Client: The target is a Ruminococcus dinitrogenase iron-molybdenum cofactor biosynthesis protein: MSQYRIAVATADGHKVDQHFGSASRFDIYRIEDDVSAKEKTISFGNQEGCSGDHRGAEARLELVENCQYVIAARIGSRIQRYFETQRKKYFEMPGSDTDYVIEKIVEYRKRSK

The starting design is a 64-residue minibinder: MTRTRDGNDITYRFELDDSKGRDVTAFFTIFFDDNGEIIMARLRSSSYEFDNEIDSFLFSVANQ

Where do they meet?

Consultant: The binder's fourth strand pairs with a target strand through backbone hydrogen bonds to Tyr90 and Glu92. Alongside, the binder's helix covers target residues including Phe91, Met93, Tyr100 and Val101. All structures and binding outcomes here are computed, not measured.

Client: Characterise the binding outcome of I38D, R42G and R44Y together.

Consultant: Impaired predicted binding, with no reliable pose. Originally, binder Ile38 rests against target Tyr108, while both arginines touch target Glu92, one through a salt bridge. Losing these contacts may outweigh any relief of repulsion between binder Arg44 and target Arg74.

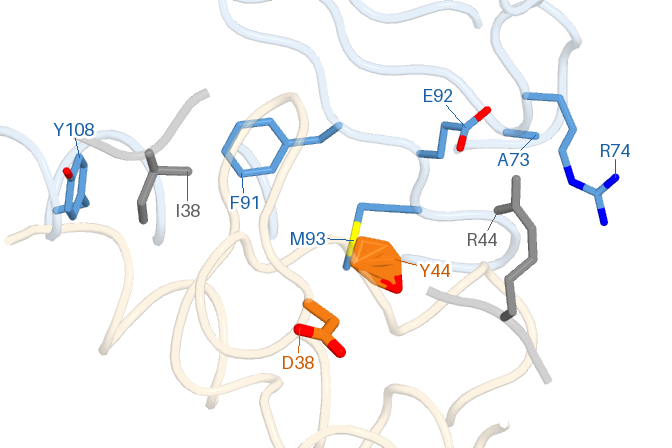
R44Y and I38D overlaid on the earlier pose near target Arg74, Glu92 and Tyr108, with old side chains gray, new ones orange and target residues blue. These views use one predicted model apiece and draw its polar contacts as dashes; the discussion ignores those that don't recur across predictions.

Client: Is binding lost with M40I and N52D?

Consultant: Yes, predicted binding declines, and the placement becomes uncertain. In the incumbent, Met40 lies against target Tyr90 and Glu92, and binder Asn52 hydrogen-bonds to target Asp97. Isoleucine may lack methionine's reach, and aspartate could repel that acidic partner.

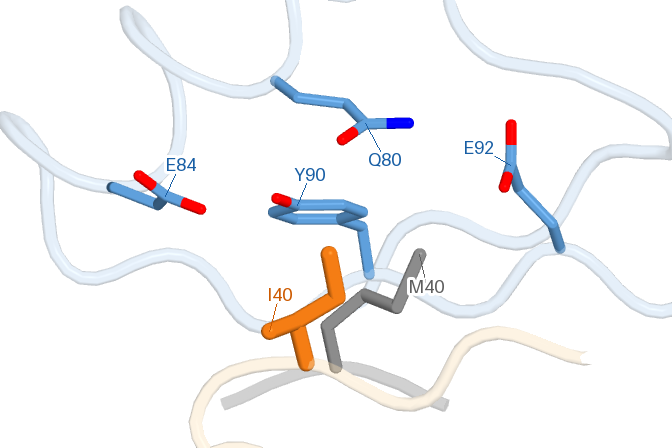
M40I beside target Tyr90 and Glu92.

Client: With I38M, L43Y and N52F, does the binder become less sticky?

Consultant: Yes, less sticky in the prediction, with no dependable pose. Phenylalanine cannot reproduce the side-chain hydrogen bond from binder Asn52 to target Asp97. The other changes might disturb packing at target Tyr108 or strand pairing at target Glu92.

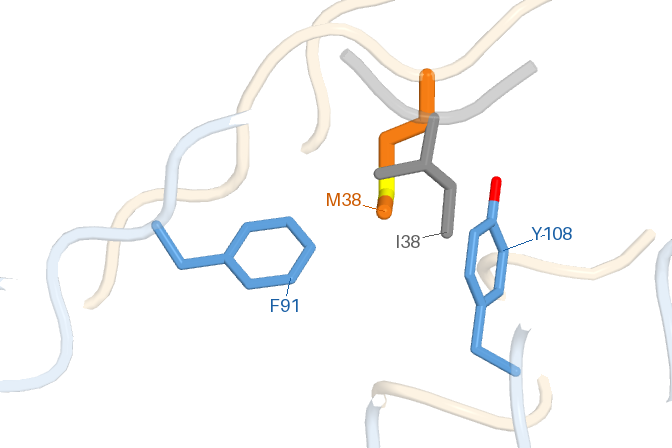
I38M beside target Phe91 and Tyr108.

Client: Should I expect I39E, L43N and D55I to leave binding intact, or change it?

Consultant: Expect a change for the worse. The incumbent's Ile39 and Leu43 pair with the target strand, and its Asp55 hydrogen-bonds to target Ser96 and Asp97. Polar replacements might weaken the binder's strand, but this candidate has no trustworthy pose to show that.

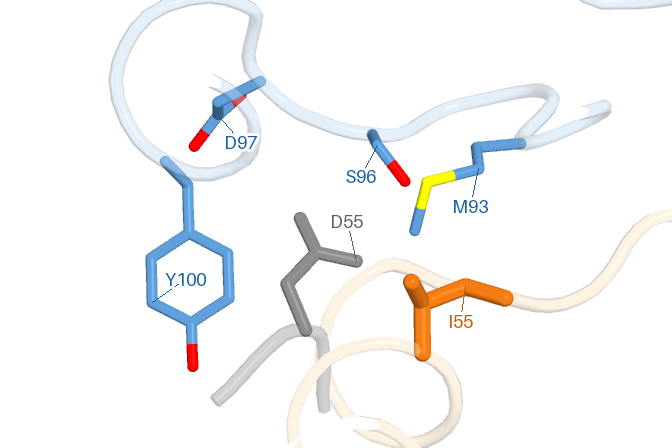
D55I among target Met93, Ser96, Asp97 and Tyr100.

Client: Does I39F undermine what the incumbent already does well?

Consultant: No, it builds on it, improving predicted binding. Binder Phe39 keeps the backbone hydrogen bond to target Tyr90 and also reaches target Glu84. The larger ring probably covers more surface beside the paired strands. I39F is carried forward.

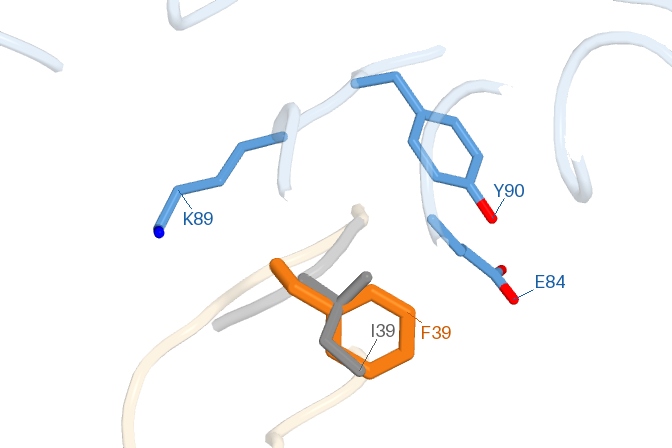
I39F beside target Glu84, Lys89 and Tyr90.

Client: Characterise the outcome of F39L, F59V and N63T.

Consultant: Impaired binding in the model. All three binder side chains shrink: position 39 lets go of target Glu84, 59 of target Lys104, and 63 of target Arg111. Binder Leu58 picks up the lysine contact, apparently too little to compensate.

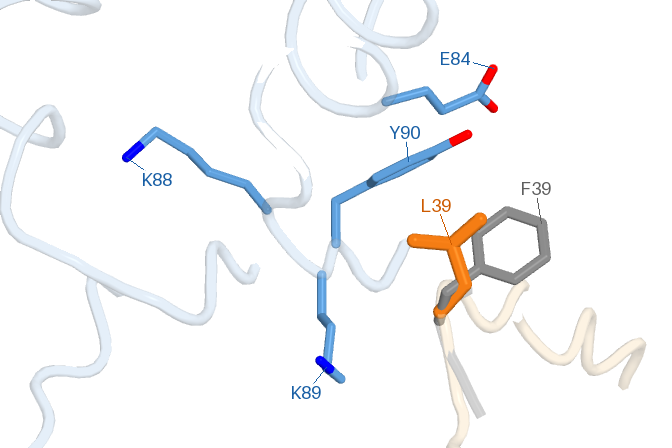
F39L beside target Glu84 and Tyr90.

Client: Is binding lost with I38F?

Consultant: Yes, predicted binding declines sharply. Binder Ile38 nestles against target Phe91 and Tyr108, and its backbone hydrogen-bonds to the latter. A rigid ring may fit poorly in this setting, though no reliable pose emerges to explain the drop.

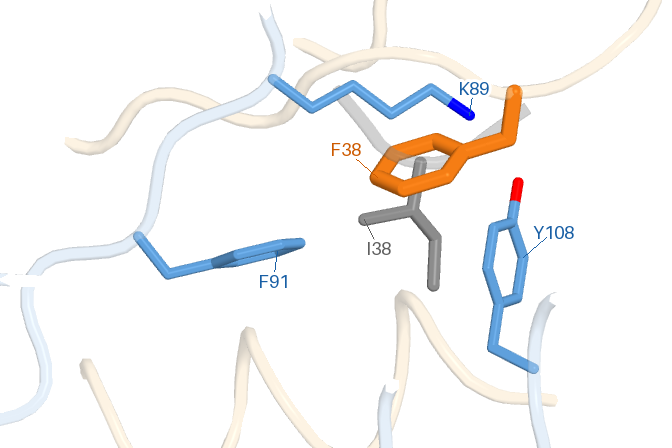
I38F near target Lys89, Phe91 and Tyr108.

Client: With I38F, D51A and A62L together, is the binder less sticky?

Consultant: No, it is predicted to be stickier. Binder Phe38 now touches target Lys89, Phe91 and Tyr108, with a backbone hydrogen bond to the lysine. Two previously idle helix positions join in: binder Ala51 meets target Gly95 and Ser96, and binder Leu62 meets target Tyr108. Binder Phe39 also gains packing against target Tyr90, and binder Asn52 engages target Asp97 more fully.

Since I38F alone fares badly, its effect evidently depends on one or both companions. Perhaps small alanine lets the helix approach the target loop while leucine bridges a gap farther along. All three are kept.

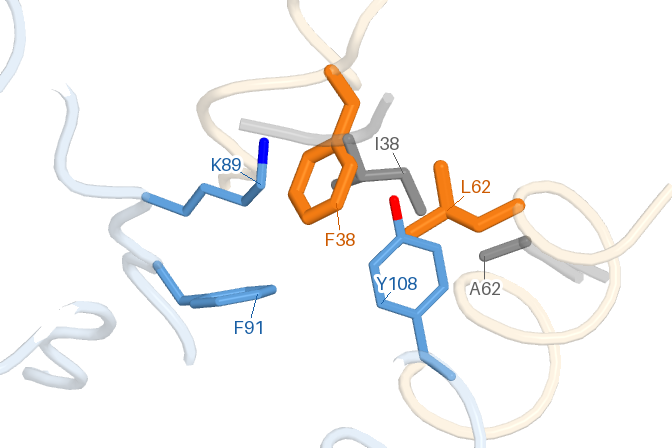
I38F and A62L around target Lys89, Phe91 and Tyr108.

Client: Should I expect D55V to leave binding intact, or change it?

Consultant: Expect a change for the better. Binder position 55 gives up its hydrogen bond to target Ser96, keeps target Met93 and Tyr100, and adds Val101 and Lys104 on the target helix. Binder Ile54 also reaches target Met93. This largely nonpolar patch probably suits valine better than a charge that must shed water. The candidate becomes the incumbent.

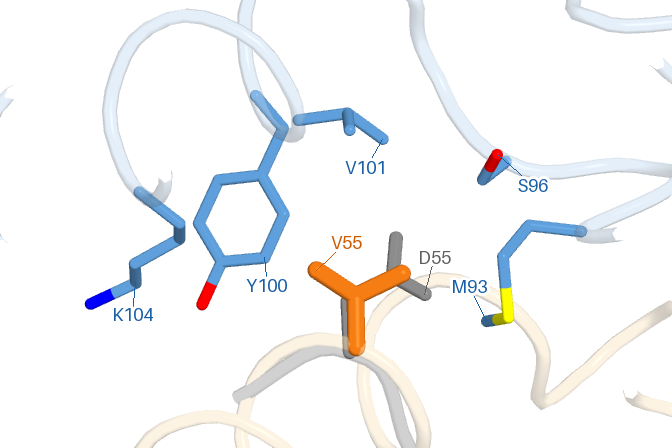
D55V among target Met93, Tyr100, Val101 and Lys104.

Client: Does F38W undermine the incumbent's strengths?

Consultant: No, it keeps pace in predicted binding. Tryptophan retains the contacts with target Lys89 and Phe91, and adds packing and a hydrogen bond with target Tyr108, which the incumbent's Phe38 no longer touches. Meanwhile, binder Ile54 loses target Met93. The gains and losses may cancel, and the binder keeps Phe38.

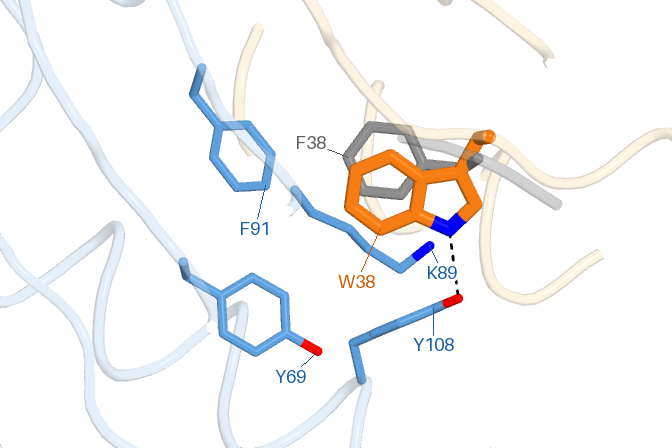
F38W near target Lys89, Phe91 and Tyr108.

Client: Characterise the binding outcome of R42Y with L62F.

Consultant: Greatly impaired predicted binding, without a credible pose. Binder Arg42 forms a salt bridge with target Glu92 that neutral tyrosine cannot replace. Phenylalanine might also crowd the spot where binder Leu62 meets target Tyr108; this candidate cannot separate the two effects.

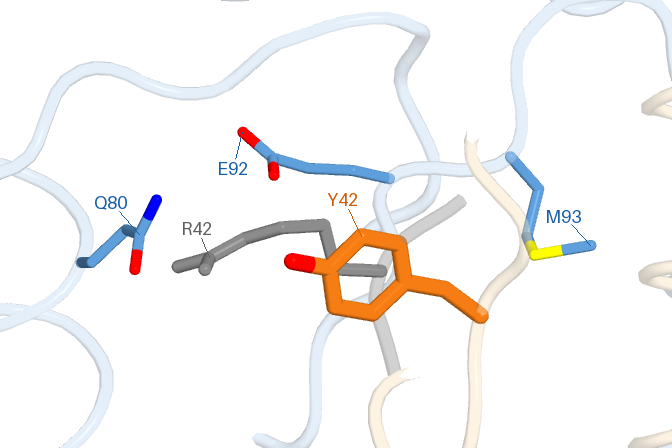
R42Y overlaid on the earlier pose near target Gln80, Glu92 and Met93.

Client: Is binding lost with D17I and F28L?

Consultant: No, predicted binding is gained, and both changes stay. The contacts do not explain why. Binder position 17 has no lasting target contact either way, and its Leu28 only grazes target Met93, where phenylalanine sits snugly. Binder Ile54 and Val55 even lose target Met93 and Lys104, respectively. An effect within the binder's own fold is possible.

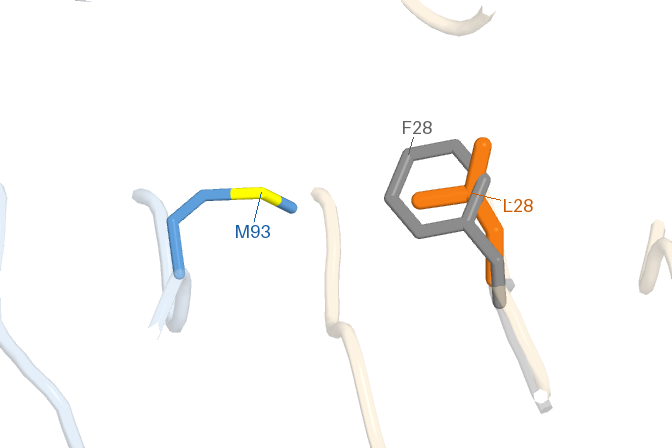
F28L beside target Met93.

Client: Does the candidate with D33I, R42L and S56V become less sticky?

Consultant: Yes, far less sticky by prediction, and its placement is unresolved. In the incumbent, Asp33 makes no steady contact, Ser56 touches target Tyr100, and Arg42 pairs with target Glu92. Losing that salt bridge is again a plausible cause, though not an isolated one.

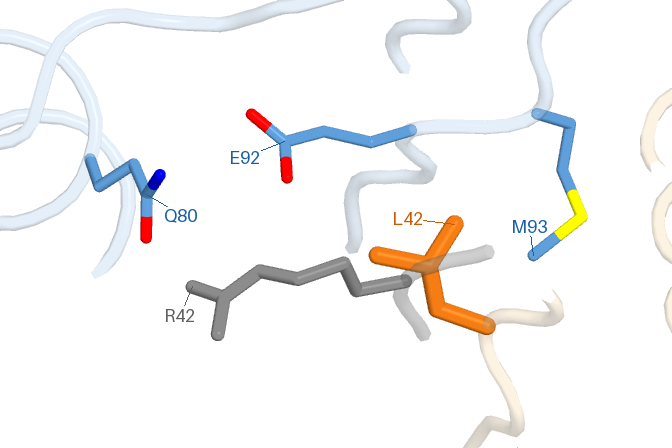
R42L overlaid on the earlier pose near target Gln80, Glu92 and Met93.

Client: Should I expect F39E, Y48M and L62F to preserve binding, or change it?

Consultant: Expect it to worsen. Binder Glu39 keeps the strand pairing, but loses packing against target Tyr90 and brings a negative charge beside target Glu84. That seems the likeliest cost, since binder Met48 still touches target Pro94, adding the neighbouring Gly95, and binder Phe62 still meets target Tyr108.

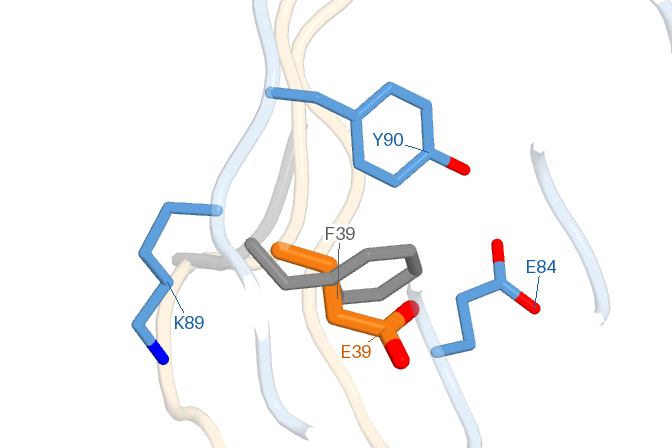
F39E beside target Glu84, Lys89 and Tyr90.

Client: Do F39V and M40D undermine what the incumbent does well?

Consultant: Yes, they undermine its modelled binding. Binder Val39 retains the same partners, though with a smaller side chain. Binder Asp40 still touches target Tyr90, but replaces methionine's packing against target Glu92 with a nearby like charge. Repulsion and reduced coverage could both contribute.

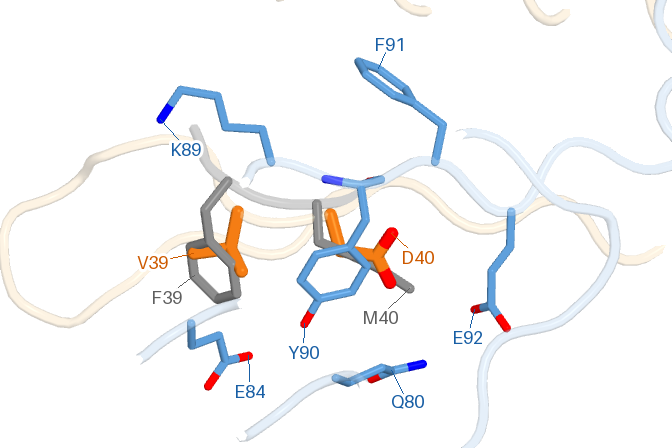
F39V and M40D near target Glu84, Tyr90 and Glu92.

Client: Characterise the binding outcome of F59R.

Consultant: Severely impaired binding in the prediction, with no convincing pose. Binder Phe59 sits among target Phe91, Lys104, Ile105 and Tyr108. Arginine would probably force a positive charge into that mostly hydrophobic patch, next to a lysine.

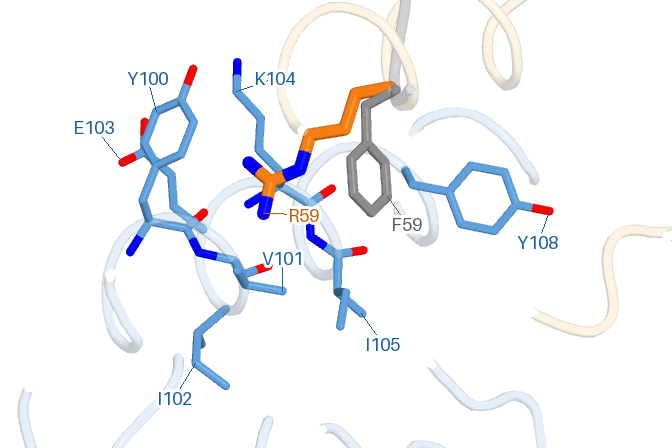
F59R overlaid on the earlier pose near target Lys104, Ile105 and Tyr108.

Client: Which design comes out best overall?

Consultant: The one carrying D17I, F28L, I38F, I39F, D51A, D55V and A62L. Its predicted binding is far better than the start's, and its interface is confidently modelled.

Its sequence is: MTRTRDGNDITYRFELIDSKGRDVTAFLTIFFDDNGEFFMARLRSSSYEFANEIVSFLFSVLNQ

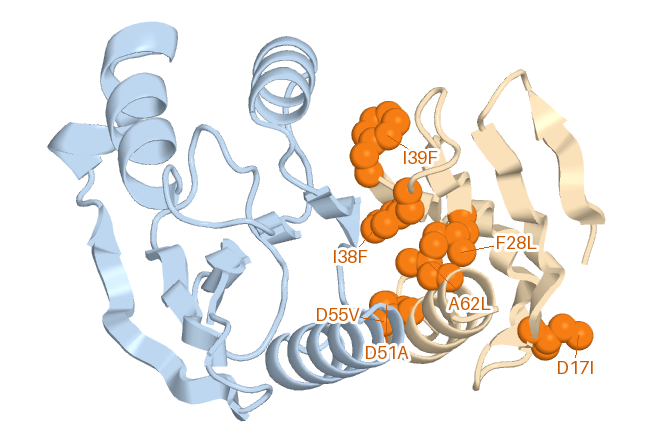
The final complex, with the target pale blue, the binder pale orange and side chains that differ from the start as orange spheres.

Client: What does this target want from a binder?

Consultant: The predictions favor a binder strand whose positions 39, 41 and 43 pair with the backbone of target Tyr90 and Glu92. Along it, they prefer phenylalanine at 39, and the best design retains methionine at 40 and arginines at 42 and 44, both forming salt bridges to target Glu92.

On the binder helix, they favor valine at 55 and phenylalanine at 59 against the target's nonpolar surface, each supported by a single change. Evidence from combined changes points to a small residue at 51, a hydrogen-bonding asparagine at 52 and leucine at 62. An aromatic at binder position 38 fares well only in designs that also carry Ala51 and Leu62.

The predictions argue against acids facing target Glu84, Glu92 or Asp97, against charge at binder positions 55 and 59, and, less directly, against replacing binder Arg42. Extra contacts alone do not guarantee better predicted binding, so judge each side chain together with its neighbours.